The target is Immunity protein 22 of a polymorphic toxin system from Actinomycetes: MGTMVSVRGWLQCDDGQLAQIKEIVEADDPEHTYSGGWAFPARQYNAVRWAFYGGDIRAVSLDWFEERLRQIAQLPASCQDDEYDERPRGLFLVSHDVEGMSEWRVHNGGLAIGLPDGDYHYLDA

The starting binder is a 117-residue nanobody: QWQLVESGGGLVQAGGSLRLSCTASGFTVIDNALGWYRQTAGNEREWVAFILIQGYYIYADSVKGRFTISRDNAKNTVYLQMNSLKPEDTAVYYCAALQDNNDKHSWGQGTPVTVSS

Predicted structure:
Amino acid sequence: MGTMVSVRGWLQCDDGQLAQIKEIVEADDPEHTYSGGWAFPARQYNAVRWAFYGGDIRAVSLDWFEERLRQIAQLPASCQDDEYDERPRGLFLVSHDVEGMSEWRVHNGGLAIGLPDGDYHYLDA
Amino acid sequence: QWQLVESGGGLVQAGGSLRLSCTASGFTVIDNALGWYRQTAGNEREWVAFILIQGYYIYADSVKGRFTISRDNAKNTVYLQMNSLKPEDTAVYYCAALQDNNDKHSWGQGTPVTVSS
Repeated sequence: MGTMVSVRGWLQCDDGQLAQIKEIVEADDPEHTYSGGWAFPARQYNAVRWAFYGGDIRAVSLDWFEERLRQIAQLPASCQDDEYDERPRGLFLVSHDVEGMSEWRVHNGGLAIGLPDGDYHYLDA
Repeated sequence: QWQLVESGGGLVQAGGSLRLSCTASGFTVIDNALGWYRQTAGNEREWVAFILIQGYYIYADSVKGRFTISRDNAKNTVYLQMNSLKPEDTAVYYCAALQDNNDKHSWGQGTPVTVSS
């Protein structure tokens, strides 16, 4: 029995990004075991879309989850008419049975993994 | 400085094919996400196809099955093979690269594609 990791978090994105997120999270999941932790709320009144995750992942599969988030972080905005890209943003709290908790931040086209520090102003942009 | 140069646009009849090229300098295509947007008059640039880092390929629904993005790492070039072209594909096509740790794009100058009936 392997070490477990509890993952919960969310992504903020646009419609085209959400369509790609749904495809990305299914990739290279040979048992289709972990991708079922994603939930995709219905469209609200504006163009902002959301994806939520909640699940336990074996520690040996955490690299798979990390790779999915790194690809998601790179997704281009569906429509663009200025020089700045509105790529997906998000926060995941990742609780490793042995290593403890880390924060996984999706922003600026990448994934930043670190200890919780309480500064979430990057979400206020 | 990151630079992108597109070529290969032109006039083609519906049902035809074109291959667009985008040659990068200042960075390598294998290490960065890049691909194509397109723009019609009076509209925002819309996403068409991208290669993400480590080879994940994404396509807009309107072009899936008809367009194929690829790269040639030795030539530092990304290609968009456009098959079964429709008049709705008429646009200026822009190569774009997504900078890591930055929310800016690097853009090419655009290459026009016209698909006639």

The site centres on a target loop running from Leu75 to Arg87, with helical residues such as Gln20, Gln71 and Gln74 nearby and another loop at Asn108. The nanobody's framework lies along the central loop, CDR2 meets the helices, and CDR3 reaches Arg87 and Asn108. Numbering is sequential along each chain and follows no antibody scheme. Every structure and change in binding here comes from computation, and none from measurement.

Q54D, in CDR2, leaves predicted binding about the same. Gln54 has no stable partner, whereas the shorter aspartate rests against the target's Gln71 and hydrogen-bonds to it. The binder's Ala33 meanwhile loses touch with target Gln74, which may offset the gain. The start remains the working design.

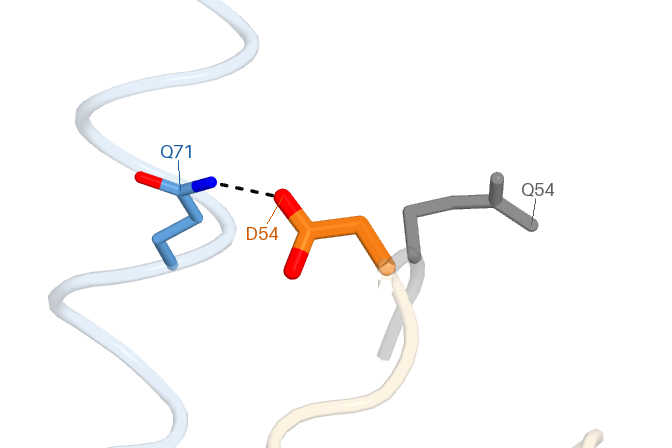
Q54D beside Gln71, with the old side chain in gray, the new one in orange and target residues in blue. These views use one predicted model apiece and draw its polar contacts as dashes; the text counts only contacts that most of the models share.

With L52V, also in CDR2, the nanobody is predicted to bind more weakly. Leu52 lies against the target's Gln74, and valine, a carbon shorter, may not reach as well. The variant cannot be placed reliably on the target, so this is only an inference.

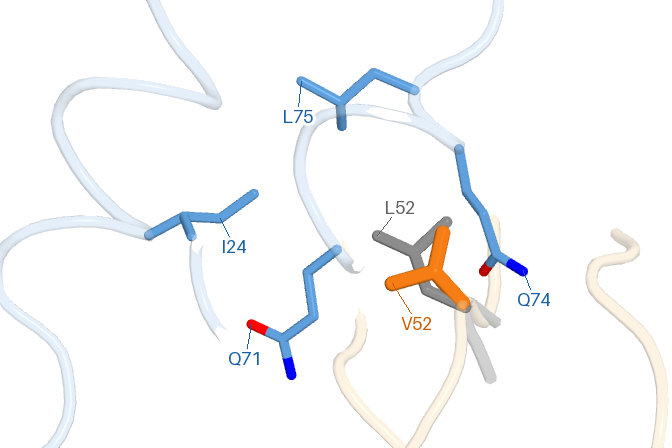
L52V among target residues Ile24, Gln71, Gln74 and Leu75.

The CDR3 variant L98R is predicted to bind far more weakly. Leu98 sits against Pro76 and Arg87 of the target. No dependable complex emerges for the variant, but a long, positive side chain would plausibly crowd the proline and repel Arg87.

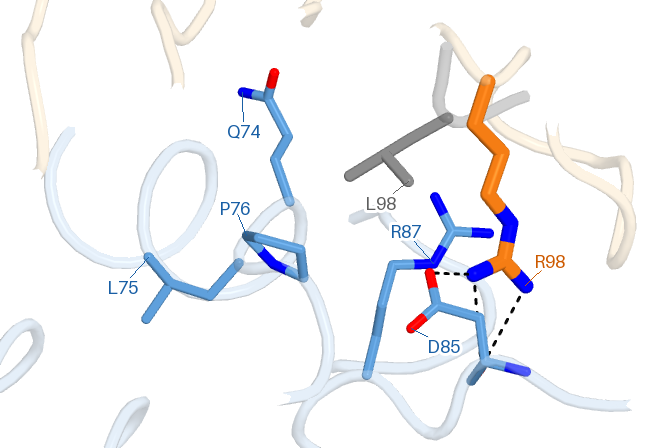
L98R with the target's Pro76, Asp85 and Arg87.

Q99R and N102S together give a variant predicted to bind more tightly, and it becomes the working design. Both CDR3 positions hydrogen-bond to the target's Arg87 through their backbones, before and after. The binder's His105 now leans on Arg87 too, suggesting that the loop settles better around it, though neither mutation can be credited alone.

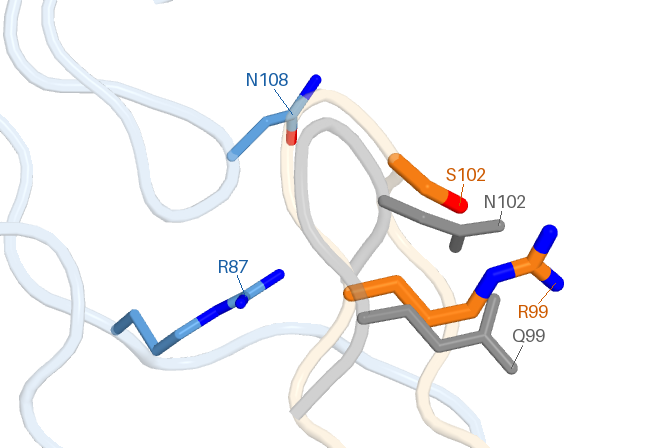
Q99R and N102S near the target's Arg87 and Asn108.

Carrying A33L in CDR1, the design is predicted to bind more weakly. Leucine touches target Gln74 as alanine does, and the binder's Tyr59 gains a backbone hydrogen bond to Gln20. However, the binder's Trp47, Ile53 and His105 come away from target Pro76, Arg70 and Arg87, respectively. The added bulk seems to shift the wider interface, and Ala33 stays.

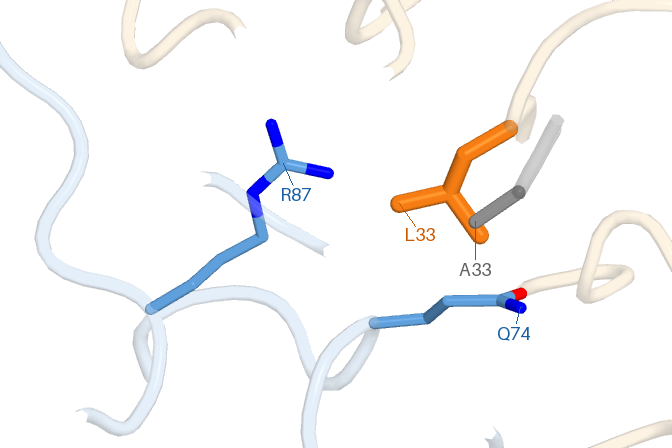
A33L with target residues Gln74 and Arg87.

L98R, now made alongside Arg99 and Ser102, is again predicted to bind far more weakly. Here Leu98 makes a backbone hydrogen bond to the target's Arg87 besides packing against it and Pro76. The variant's placement is once more uncertain, but the repeat supports a poor match of size or charge.

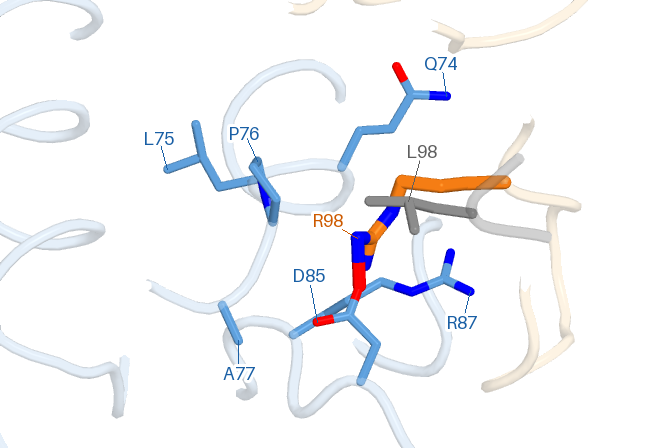
L98R beside the target's Gln74 to Ala77, Asp85 and Arg87.

The H105D variant, altered near the end of CDR3, is predicted to bind more weakly. The histidine's packing against target Gln80 and Arg87 gives way to a salt bridge with Arg87. Pairing charges costs them some of their hydration, and the bridge apparently does not repay the loss of the ring's broad contact. His105 is kept.

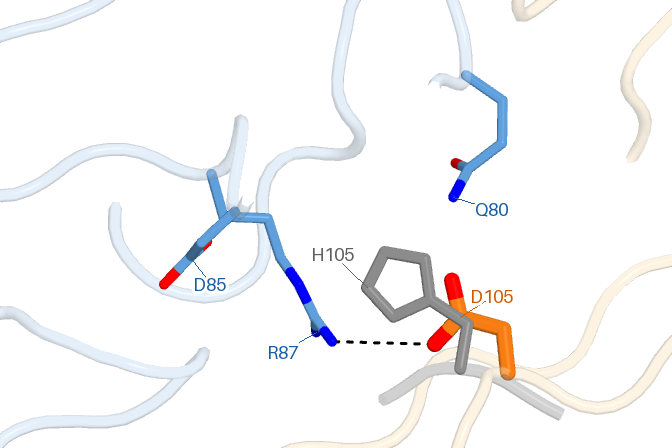
H105D with the target's Gln80, Asp85 and Arg87.

When L34M in CDR1 is combined with Q54D, the nanobody is predicted to bind more tightly, and both mutations enter the working design. Position 54 trades contact with target Glu67 for packing and a hydrogen bond with Gln71, while the binder's Ala33 and Ile53 let go of Gln74 and Arg70. Position 34 makes no lasting target contact with either side chain. Since Q54D alone was neutral, methionine may help from within the fold, but the background has also changed and L34M is never tested alone.

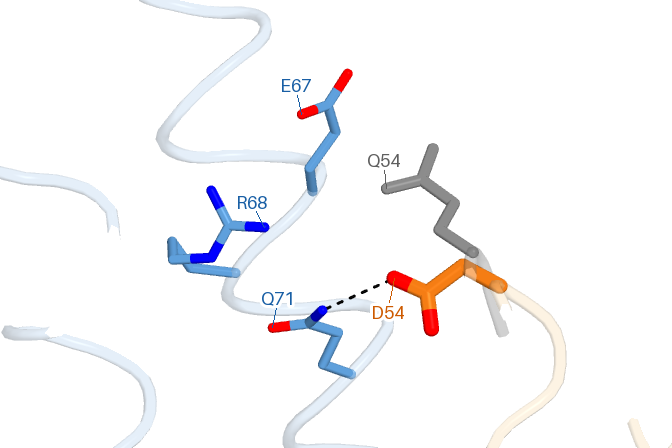
Q54D near target residues Glu67, Arg68 and Gln71.

L52H yields a design predicted to bind far more weakly. Leu52 by now touches both Gln71 and Gln74 on the target helix. With no trustworthy model of this complex, one can only suppose that a rigid, polar ring fits those glutamines less well than leucine does.

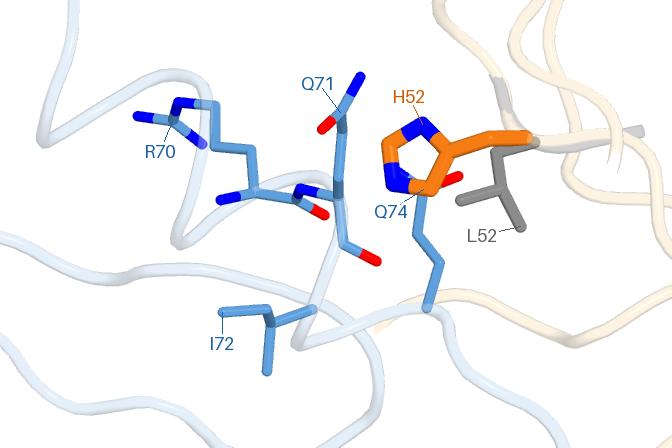
L52H, laid onto the earlier design's pose, with target Arg70, Gln71, Ile72 and Gln74.

A variant pairing Y56R in CDR2 with the reversion R99Q is predicted to bind more weakly. Tyr56 spans the target's Ile24 and Gln71, while arginine keeps only Ile24. Position 99 retains its backbone bond to target Arg87, but the binder's Leu98 loses its own, and Leu52 parts from Gln71. Either mutation could be responsible, and neither is kept.

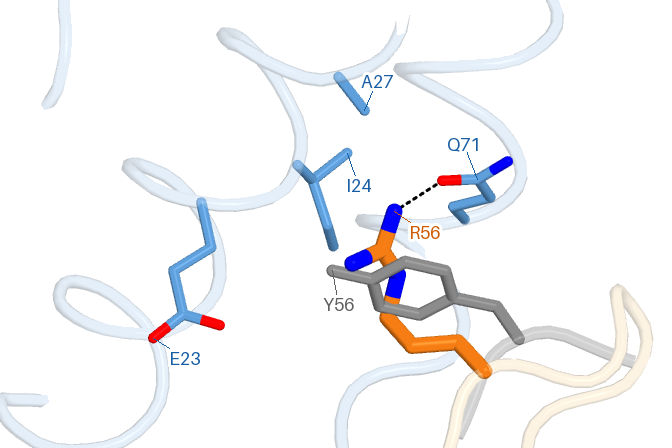
Y56R with the target's Glu23, Ile24, Ala27 and Gln71.

With L98I, the design is predicted to bind far more weakly. Isoleucine still meets target Pro76 and Arg87, but the backbone bond to Arg87 is gone. The binder's Tyr37 and Trp47 also leave Pro76, and its Ser102 loses a backbone bond to target Asn108, although Asp103 gains contact with target Asp85. Moving the branch next to the backbone may disturb both CDR3 and the cluster around the proline.

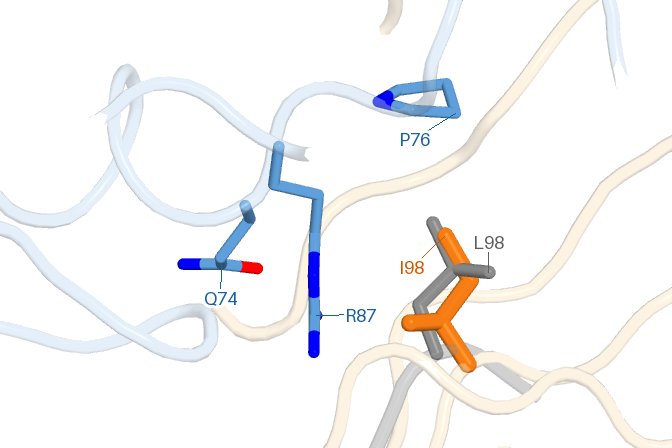
L98I against target residues Gln74, Pro76 and Arg87.

L52V, repeated on the current working design, is predicted to bind far more weakly. Valine holds the target's Gln74 but misses Gln71, and the binder's Asp54 loses its hold on Gln71 as well. New contacts form, from binder Ala33 to Gln74 and Ile53 to Gln71, along with a salt bridge from binder Arg45 to target Asp82. They do not appear to replace leucine's reach.

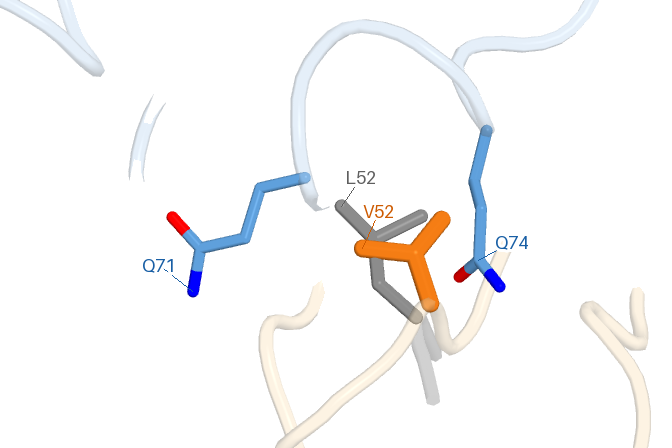
L52V beside the target's Gln71 and Gln74.

The combination of I58D and D100G is predicted to bind far more weakly. Ile58 in CDR2 nestles against target Gln20, Leu75 and Pro76, whereas Asp100 in CDR3 only grazes the target's Asn108 to Gly110. A charge on that largely nonpolar patch could be costly, and glycine could loosen CDR3. The variant has no reliable structure, and the two effects cannot be separated.

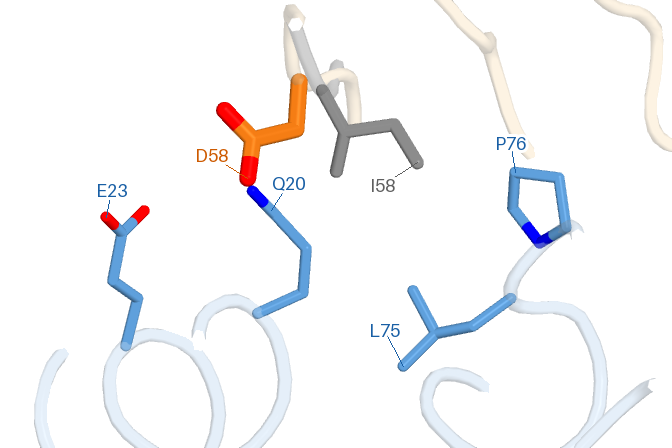
I58D, superimposed on the earlier design's pose, with target Gln20, Glu23, Leu75 and Pro76.

I58L makes no appreciable difference to predicted binding. Leucine covers the same target residues, Gln20, Leu75 and Pro76, so this patch seems to accept either branching pattern, unlike the site around position 98. The working design keeps isoleucine.

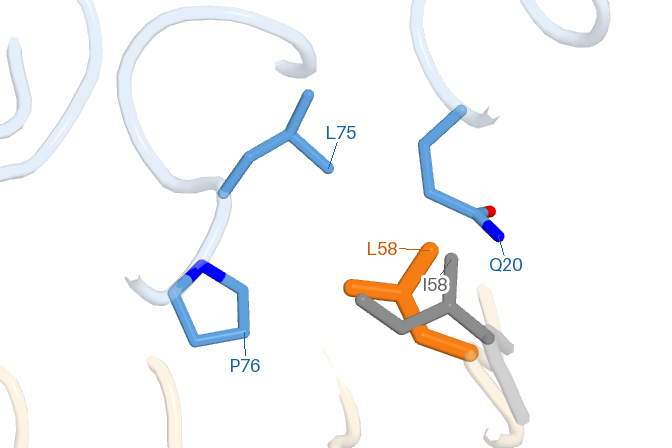
I58L against the target's Gln20, Leu75 and Pro76.

The N101S variant, changed in CDR3, is predicted to bind more weakly. Asn101 pairs backbone to backbone with the target's Asn108, while serine merely brushes Asp85, Arg87 and Asn108. Neighbouring Ser102 loses its bond to Asn108 too, though binder Lys104 gains a salt bridge with target Glu83. The asparagine side chain may help hold the loop in shape for backbone pairing.

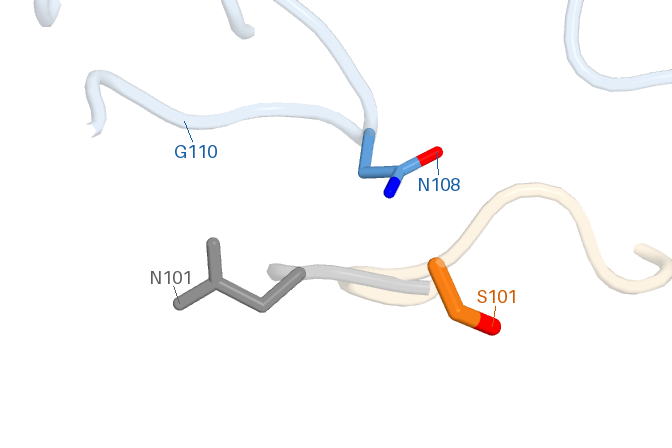
N101S near target residues Asn108 and Gly110.

Bearing both D54S and L98F, the nanobody is predicted to bind far more weakly. Serine preserves the packing and hydrogen bond with target Gln71. Phenylalanine still touches target Pro76 and Arg87, but without the backbone bond. The binder's His105 leaves Arg87, and its Glu44 moves off the like-charged target Asp81. The other variants at position 98 make the bulky ring the likelier cause, though it is not isolated here.

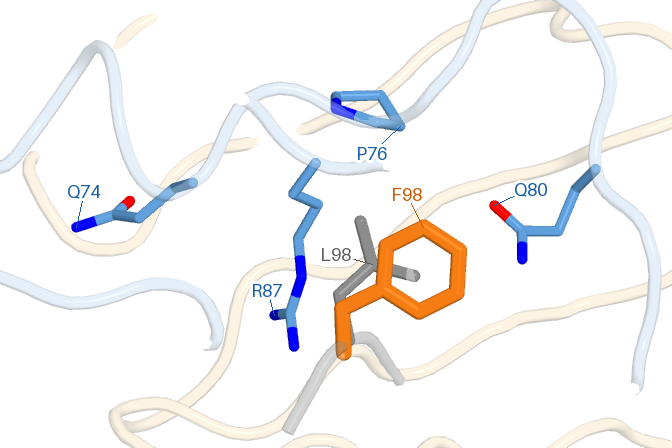
L98F with the target's Gln74, Pro76, Gln80 and Arg87.

Y57T, in CDR2, gives a variant predicted to bind more tightly, and it is carried forward. Neither tyrosine nor threonine engages the target steadily, so the contacts do not explain the result.

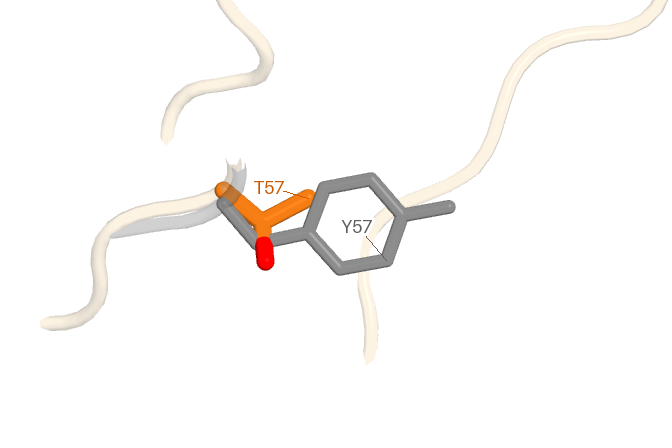
Y57T, with no target residue close enough to be drawn.

The best design of the series carries L34M, Q54D, Y57T, Q99R and N102S. Its interface is confidently modelled, and it is predicted to bind far more tightly than the start: QWQLVESGGGLVQAGGSLRLSCTASGFTVIDNAMGWYRQTAGNEREWVAFILIDGYTIYADSVKGRFTISRDNAKNTVYLQMNSLKPEDTAVYYCAALRDNSDKHSWGQGTPVTVSS

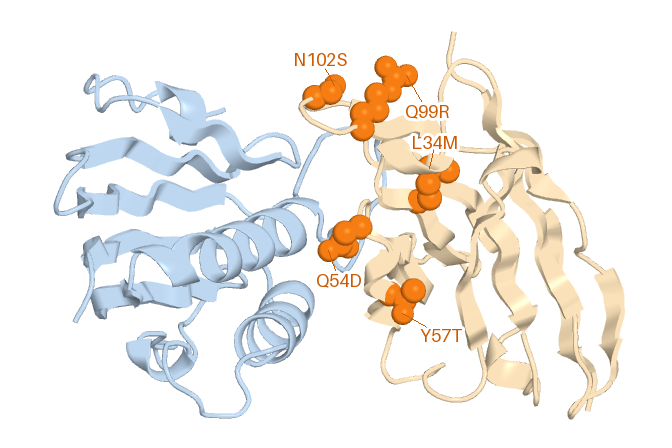
The whole final complex, with the target in pale blue, the binder in pale orange and side chains that differ from the start as orange spheres.

Against this target, the predictions favor a binder that surrounds Pro76 with aromatic and aliphatic side chains: Tyr37, Trp47 and Phe50 from the framework, isoleucine or leucine at 58, and specifically leucine at 98. The framework also pairs with the target's backbone at Ser78 and Gln80 and forms a salt bridge from its Lys64 to Glu23, though no variant tests those positions. Along the target helix at Gln71 and Gln74, the preference is for leucine at binder position 52, a small residue at 33 and probably tyrosine at 56, with aspartate accepted at 54. CDR3 fares best with its backbone bonded to target Arg87 and Asn108, and with its own Asn101 and His105 intact. The predictions argue against charge, extra bulk or altered branching at 98, a shorter or polar residue at 52, probably charge at 58, and giving up close packing or backbone hydrogen bonds for a new salt bridge.